Engineer: The target is a dienelactone hydrolase domain-containing protein from leotiomyceta, possibly a single domain of it. The site spans several strands and their neighbouring helices and loops.

Target sequence: MPGQDDYLAKPSGECCLKGSIHEGEGRGRFETVSGMNTYITSPKEGTANGNIVLYFPDVWGFFPNGFLIMDGFADAGYQVLGPDYFRGDPVWKHRKDRNDNSDPNFDYEAWKVKHITFADEAVPKWVTEVKSKFGNSDTKYACVG

Starting minibinder, 79 residues: GEKITVITDEFGNTFFLFEDDDFLLVIKVKPDGTVVAFVDDDDNVVAVFFKNYNIRKILKKIKELAKKSKTKVFLTFFF

The predicted pose of the binder on its target:
């Protein structure tokens, strides 16, 4: 098995990680915005288009694919920010894949309610602060998740 | 002018960012054909899911959802 060609062991938790694990962490940085850890990645010098992409992670959090997507929009000229409203507790901390129900102590519905409740309160404040600190009256915003 | 940015990820999702003078919208197309549209309107975030790709229906639905909340974020679509 060549590692990054196509394969990891399938019967264990490794099979759930095969195609989704990347070695890079993204080229951006983390900064606290409105009390939330926030991934920030910026266009290369001279390529900024003045607009911003807001990245809202799904239950898997940033997972390596999220960094690639955010950096991709930055490479296209957009300032990109994504809040960690899971506060370091995305679903992969509890499940190896989408169908893994093997942990009897993990109550997914309770986990979801907890994080939705926090995010519903926190994200509007985060959006306001992002617009204030990173945008201006000409800035257009797009959301992605 | 109008600009379209296209990004693909390793899972087969294709992201289209549509930009013009007044409008910025990202549309995500999953490998199974599911279309997810995202909009930020008046400090609101709206994400909606569609089984069939039809941009006019997607935009109409996004506008309907955005009318109800000027400051509320509909994060339940991400969970």
């Amino acid at each position: 098995m060549p590692g990054q060609d196509d394969y990891l062991a399938k019967p264990s938790g490794e099979c759930c990680l095969k195609g989704s694990i990347h070695e890079g962490e993204g080229r951006g940085r983390f900064e606290t915005v409105s009390g939330m850890n926030t991934y920030i990645t910026s266009p290369k010098e001279g390529t900024a288009n003045g607009n911003i992409v807001l990245y809202f992670p799904d239950v898997w959090g940033f997972f390596p694919n999220g960094f690639l997507i955010m950096d991709g929009f930055a490479d296209a000229g957009y300032q990109v920010l994504g809040p960690d409203y899971f506060r370091g507790d995305p679903v992969w901390k509890h499940r190896k894949d989408r169908n893994d129900n093997s942990d009897p102590n993990f109550d997914y519905e309770a986990w979801k309610v907890k994080h939705i409740t926090f995010a519903d309160e926190a994200v509007p404040k985060w959006v306001t602060e992002v617009k204030s600190k990173f945008g201006n009256s000409d800035t257009k915003y797009a959301c992605v998740g | 002018g109008e600009k379209i940015t296209v990004i693909t990820d390793e899972f087969g999702n294709t992201f289209f960012l549509f930009e013009d003078d007044d409008f910025l919208l990202v549309i995500k197309v999953k490998p199974d054909g599911t279309v997810v549209a995202f909009v930020d309107d008046d400090d609101n975030v709206v994400a909606v899911f569609f089984k069939n790709y039809n941009i006019r229906k997607i935009l109409k639905k996004i506008k309907e959802l955005a009318k109800k909340s000027k400051t509320k974020v509909f994060l339940t679509f991400f969970f």

Analyst: All structures and binding effects here are model predictions, not experimental findings.

Engineer: How do I4V and D40F affect binding strength?

Analyst: Predicted binding increases greatly, making this variant the incumbent, the design that further mutations build on. Binder Asp40 forms a salt bridge with target Lys131, whereas Phe40 nestles among target Leu54, Val127, Lys131, Tyr141, Ala142 and Cys143. Covering this largely hydrophobic patch plausibly explains the gain. Binder position 4 makes no steady contact either way, though its contribution is not isolated.

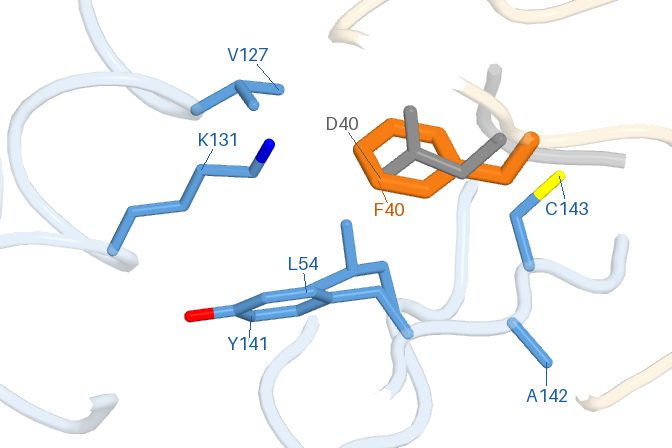
D40F beside target Leu54, Val127, Lys131 and Tyr141, with the old side chain gray, the new one orange and target residues blue. These views use one predicted model apiece and draw its polar contacts as dashes; the text counts only contacts that most of the models share.

Engineer: Are D21R and V26F expected to enhance or reduce affinity?

Analyst: They are expected to reduce it. Binder Arg21 gains a backbone hydrogen bond to target Lys140. On binder strand 3, however, Val26 touches target Phe73 and Val144, while Phe26 keeps only Val144, suggesting that the ring fits poorly.

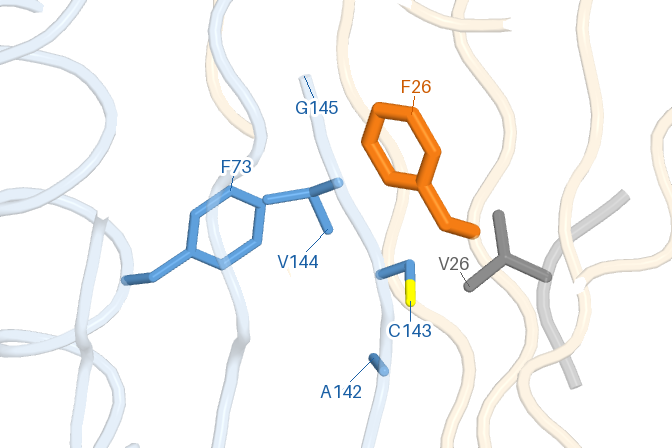
V26F with target Phe73 and Val144.

Engineer: Does the variant with F38L and F40W bind less well than the incumbent?

Analyst: Yes, less well in the predictions. On binder strand 4, the smaller Leu38 loses target Gly145, and the larger Trp40 loses target Tyr141 and Ala142. Both remain hydrophobic, so shape probably matters.

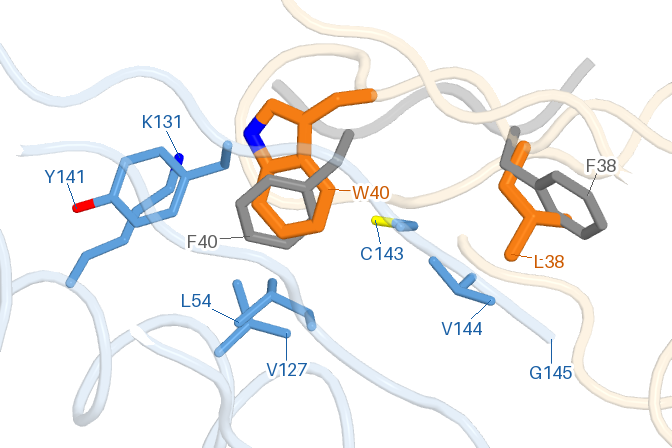
F40W and F38L with target Leu54, Tyr141, Cys143 and Gly145.

Engineer: Should V26Y with F40Y be considered a downgrade?

Analyst: Yes, a predicted downgrade. Binder Tyr26 hydrogen-bonds to the backbone of target Gly145 but loses target Phe73. Binder Tyr40 retains only target Tyr141 and Cys143, perhaps because its hydroxyl suits the hydrophobic patch poorly.

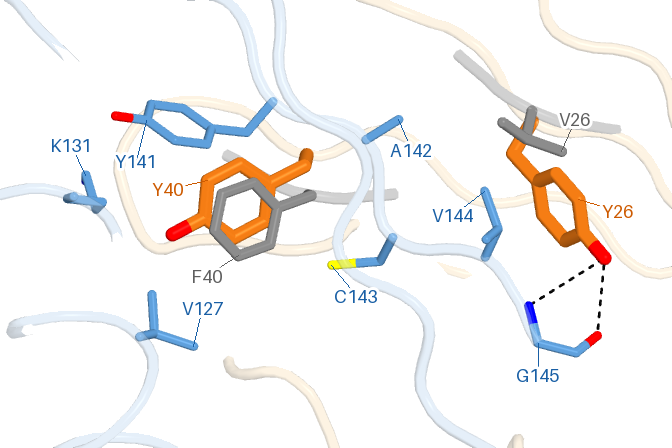
F40Y and V26Y with target Tyr141, Cys143, Val144 and Gly145.

Engineer: If L24W and F79R were the only differences, would binding remain the same?

Analyst: No, it is predicted to decrease. The binder's terminal Phe79 lies among target Val59, Tyr85, Phe86, Lys112, His115 and Ile116, a pocket that Arg79 leaves. Binder Trp24 trades target Tyr141 for Asn51, and the pose shifts. Either mutation could be responsible.

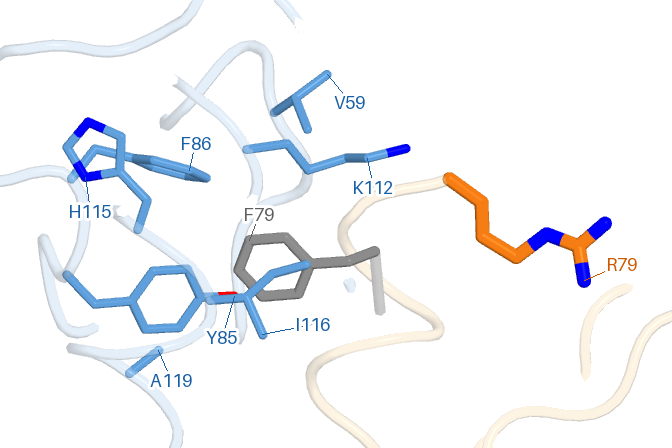
F79R with target Val59, Tyr85, Phe86 and His115.

Engineer: What do D9S and F78R do to recognition of the target?

Analyst: Modelled recognition suffers badly. Binder Ser9 keeps the hydrogen bond to target Asn65 but loses its packing. Binder Phe78 rests against target Phe56 and Gly145 and shares a backbone hydrogen bond with target Val59, whereas Arg78 holds no steady contact. The binder shifts, possibly because it has lost a hydrophobic anchor.

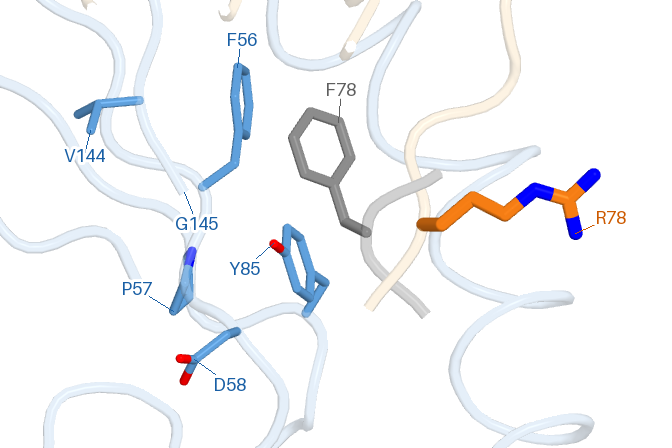
F78R with target Phe56, Asp58 and Gly145.

Engineer: What is the impact of F23A and V26L?

Analyst: Predicted binding strength is about the same, so the incumbent stays. Binder position 23 only grazes target Lys140 either way. Binder Leu26 keeps target Phe73 and Val144 and adds Ala142, suggesting that an aliphatic chain fits here more easily than a ring.

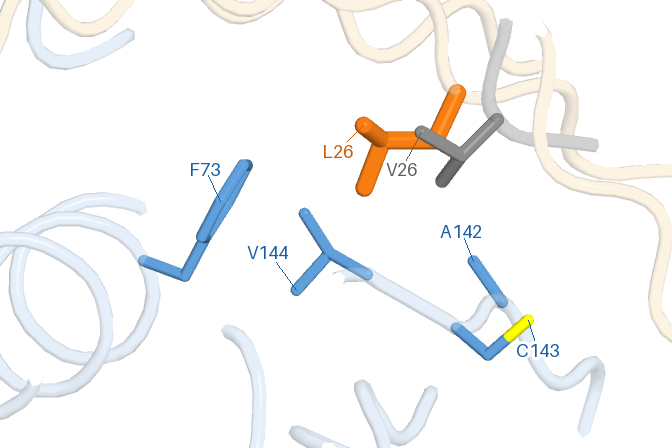
V26L with target Phe73, Ala142 and Val144.

Engineer: Would F11I and D43K be affinity-enhancing or affinity-reducing?

Analyst: They are expected to be neither. In the binder's loops, Ile11 loosens the contact with target Asn65, and Lys43 loses the salt bridge to target Lys131. Binder Asp42 takes over that bridge, which may compensate.

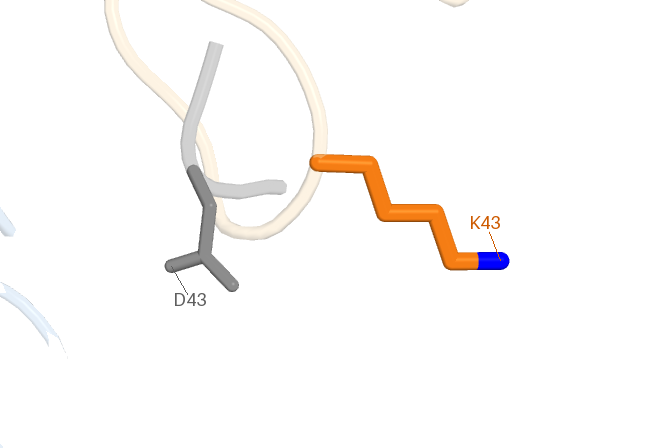
D43K, with the old binder laid onto the new pose and no target residue close enough to draw.

Engineer: Does the variant with K3R and F15K bind less well?

Analyst: Yes, it is predicted to bind far less well. No reliable pose emerges, so its contacts are unknown. In the incumbent, Lys3 only brushes the target, while Phe15, on strand 2, lies against target Ile69 and Val144. Placing a charge on that nonpolar surface could be costly.

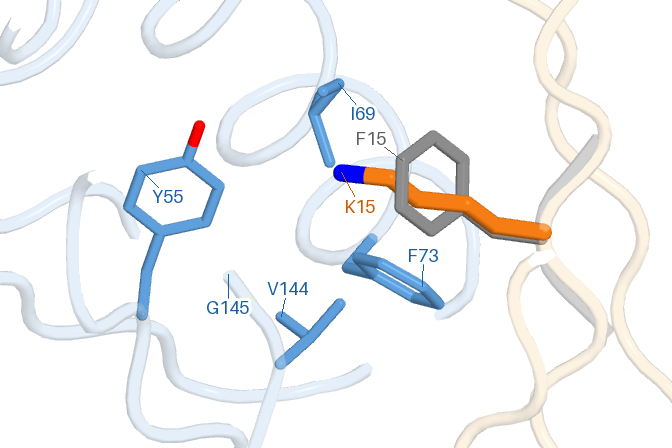
F15K laid onto the earlier design's pose, with target Ile69, Phe73 and Val144.

Engineer: Would F15Y with L24F count as a downgrade?

Analyst: No, a predicted upgrade, and both mutations carry forward. Binder Tyr15 keeps target Ile69 and Val144 and adds Phe73. Binder Phe24 keeps target Tyr78, Lys140, Tyr141 and Ala142 and adds Asn51. Elsewhere, binder Thr5 gains a hydrogen bond to target Tyr78, while binder Glu19 loses its salt bridge to target Lys140. Broader packing may explain the gain.

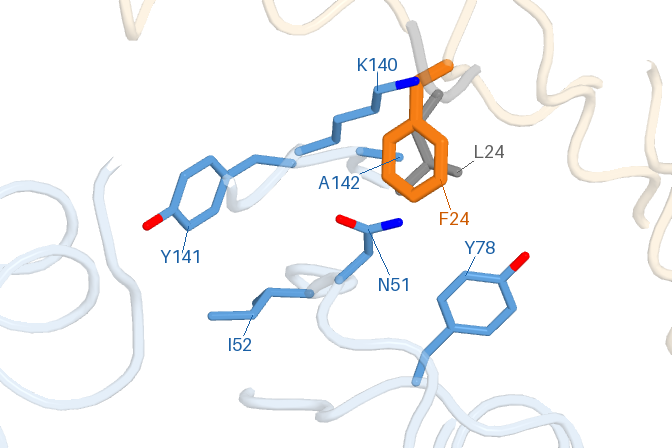
L24F with target Asn51, Tyr78, Lys140 and Ala142.

Engineer: With only I7V and E10K changed, would binding stay the same?

Analyst: Yes, predicted binding stays about level. Binder Val7 covers target Gly72 and Phe73 as isoleucine does. Binder Lys10 exchanges a backbone hydrogen bond to target Asn65 for contact with target Leu68, apparently an even trade.

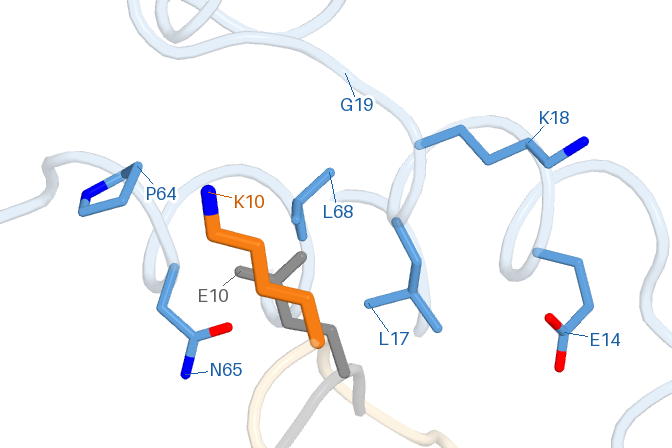
E10K with target Pro64, Asn65 and Leu68.

Engineer: How do F24T and F78Y affect recognition?

Analyst: Computed recognition suffers severely. The small binder Thr24 retains only target Ala142. The binder's new Tyr78 hydrogen-bonds to the backbone of target Gly145 but loses target Phe56 and the backbone bond with Val59. The pose moves, plausibly because two packing sites are disturbed together.

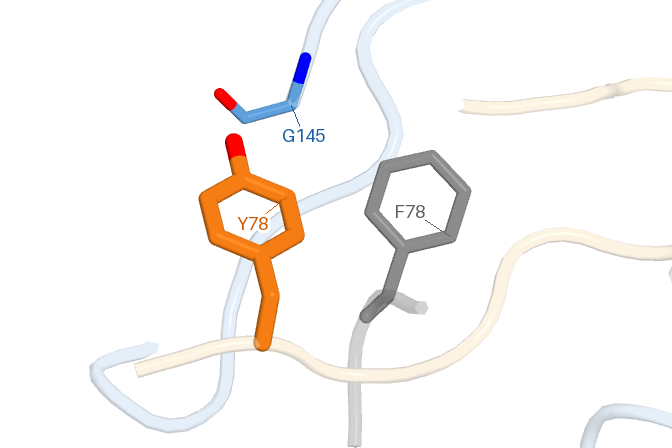
F78Y beside target Gly145, with the old binder laid onto the new pose.

Engineer: What happens to binding strength with F24Q and L25H?

Analyst: It drops sharply in the predictions. Binder Gln24 gains a hydrogen bond to the backbone of target Lys140 but loses target Tyr78. Binder His25 has no steady contact, and neighbouring Val26 loses target Phe73. Two polar substitutions may unsettle the packing of strand 3.

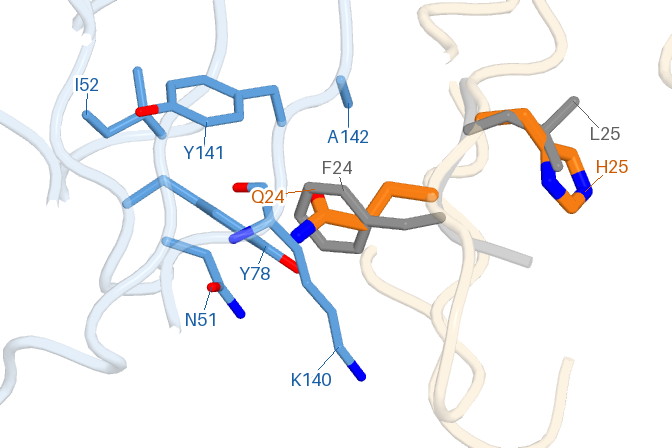
F24Q and L25H with target Tyr78, Lys140 and Ala142.

Engineer: Are Y15R and L17A expected to raise or lower affinity?

Analyst: They are expected to lower it greatly. Binder Arg15 keeps tyrosine's packing partners and adds a hydrogen bond to the backbone of target Gly145. Binder Ala17 scarcely reaches target Phe73 and Tyr78, which leucine covers, and the pose changes. A buried charge, a cavity or both could be the cause.

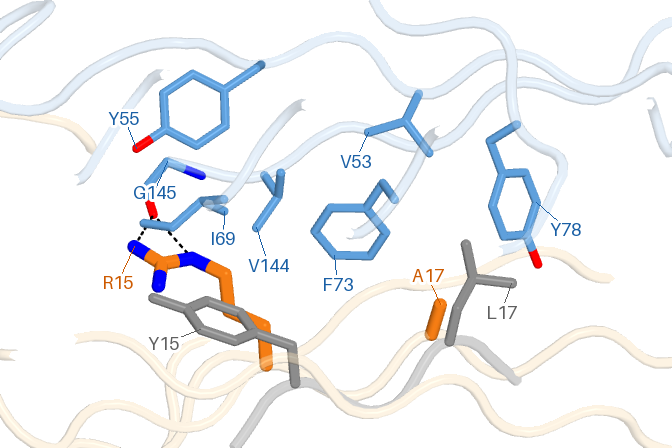
Y15R and L17A with target Ile69, Phe73, Tyr78 and Gly145.

Engineer: Does the variant with E10K and L75N bind less well than the incumbent?

Analyst: No, about as well in the model. Binder Lys10 loses the backbone bond to target Asn65, and binder Asn75 leaves target Ala119 and Val123 for Ile116. Binder Phe74 now meets target Phe56, Tyr85 and Val123, perhaps making up the difference.

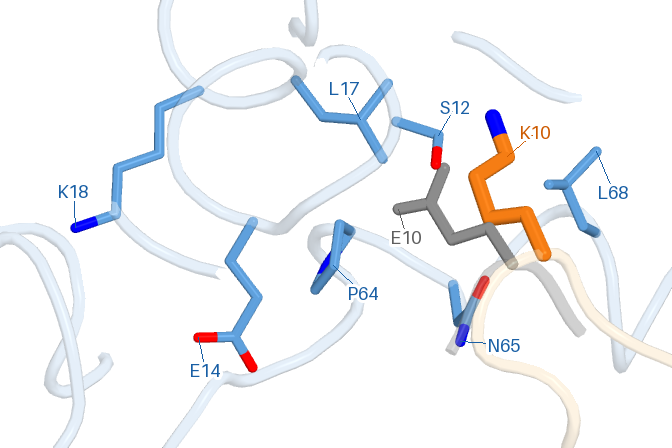
E10K near target Pro64, Asn65 and Leu68.

Engineer: Is F24L with V45I a downgrade?

Analyst: No, it is predicted to be a lateral move, so the incumbent stands. Binder Leu24 reaches the same target residues as phenylalanine, while binder Ile45 keeps target Phe56 but loses Cys143. Position 24 therefore seems not to require a ring.

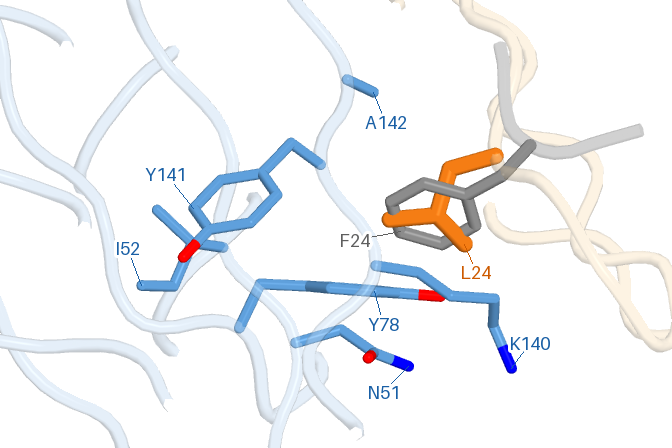
F24L with target Asn51, Tyr78 and Tyr141.

Engineer: If only E10R and F79M differed, would binding remain the same?

Analyst: Yes, the prediction is essentially unchanged. Binder Arg10 trades the backbone bond to target Asn65 for contact with Leu68. Binder Met79 gives up phenylalanine's pocket and merely skims target Tyr108 and Lys112. The contacts do not explain why this costs so little.

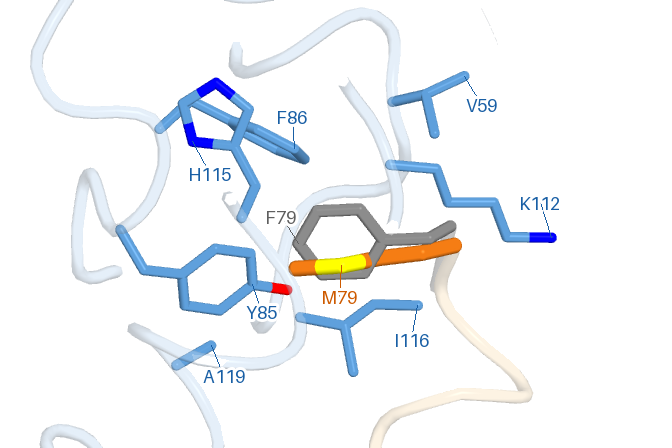
F79M with target Tyr85, Phe86, Lys112 and His115.

Engineer: What effect do T34S and T76S have on recognition?

Analyst: Predicted recognition improves, and this variant becomes the incumbent. Before and after, binder position 34 has no steady contact and position 76 only grazes target Ile116. Binder Glu19 regains its salt bridge to target Lys140, while binder Glu10 and Lys28 lose hydrogen bonds. These changes offer no clear explanation.

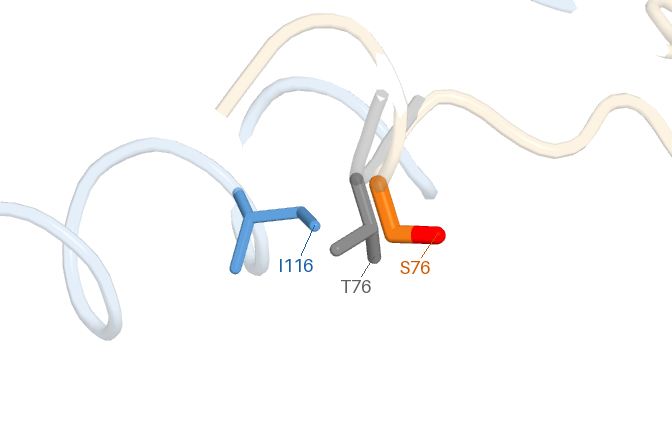
T76S beside target Ile116.

Engineer: How do L25Y and F78L change binding strength?

Analyst: Computed binding strength decreases. Binder Tyr25, like leucine, hardly reaches target Ala142. Binder Leu78 keeps phenylalanine's partners and adds target Asp58. Farther away, binder Asp9 loses target Asn65 and binder Tyr15 loses target Ile69, but other contacts form, so the cause is uncertain.

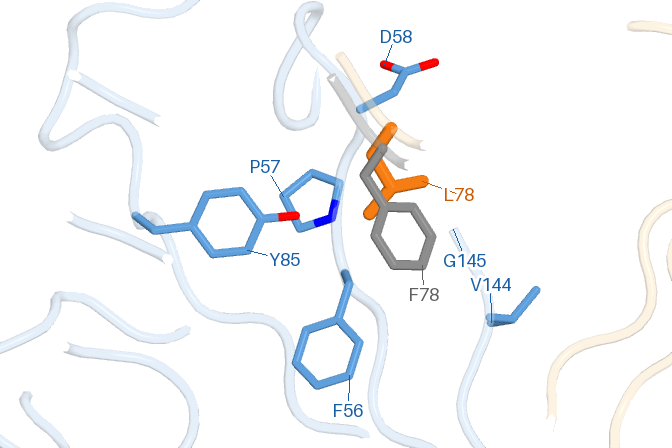
F78L with target Phe56, Asp58 and Gly145.

Engineer: Which design is best overall?

Analyst: The one carrying I4V, F15Y, L24F, T34S, D40F and T76S, which has a confidently modelled interface and is predicted to bind far better than the start.

Final sequence: GEKVTVITDEFGNTYFLFEDDDFFLVIKVKPDGSVVAFVFDDDNVVAVFFKNYNIRKILKKIKELAKKSKTKVFLSFFF

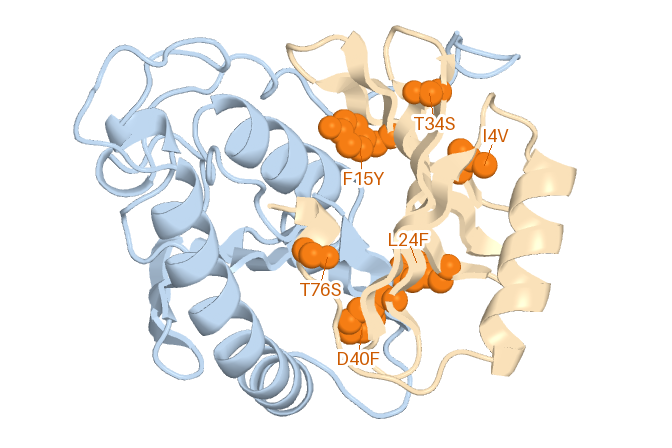
The final complex, with the target pale blue, the binder pale orange and side chains that differ from the start as orange spheres.

Engineer: What does this target want from a binder?

Analyst: The predictions favor well-fitted hydrophobic packing, although paired mutations leave individual contributions uncertain. They favor binder Phe40 against target Leu54, Val127 and Tyr141, with binder Phe38 alongside. Around target Phe73, Tyr78 and Val144, they favor a binder with an aromatic residue at 15, leucine at 17, phenylalanine or leucine at 24, and valine or leucine at 26. In the binder's tail, they favor Phe78 against target Phe56, while loop positions 10, 11, 43, 75 and 79 tolerate some change.

They disfavor variants with positive charges at binder positions 15 or 78, polar residues at 24, rings at 26, or tyrosine or tryptophan replacing Phe40. At these sites, a new hydrogen bond does not appear to repay lost hydrophobic packing.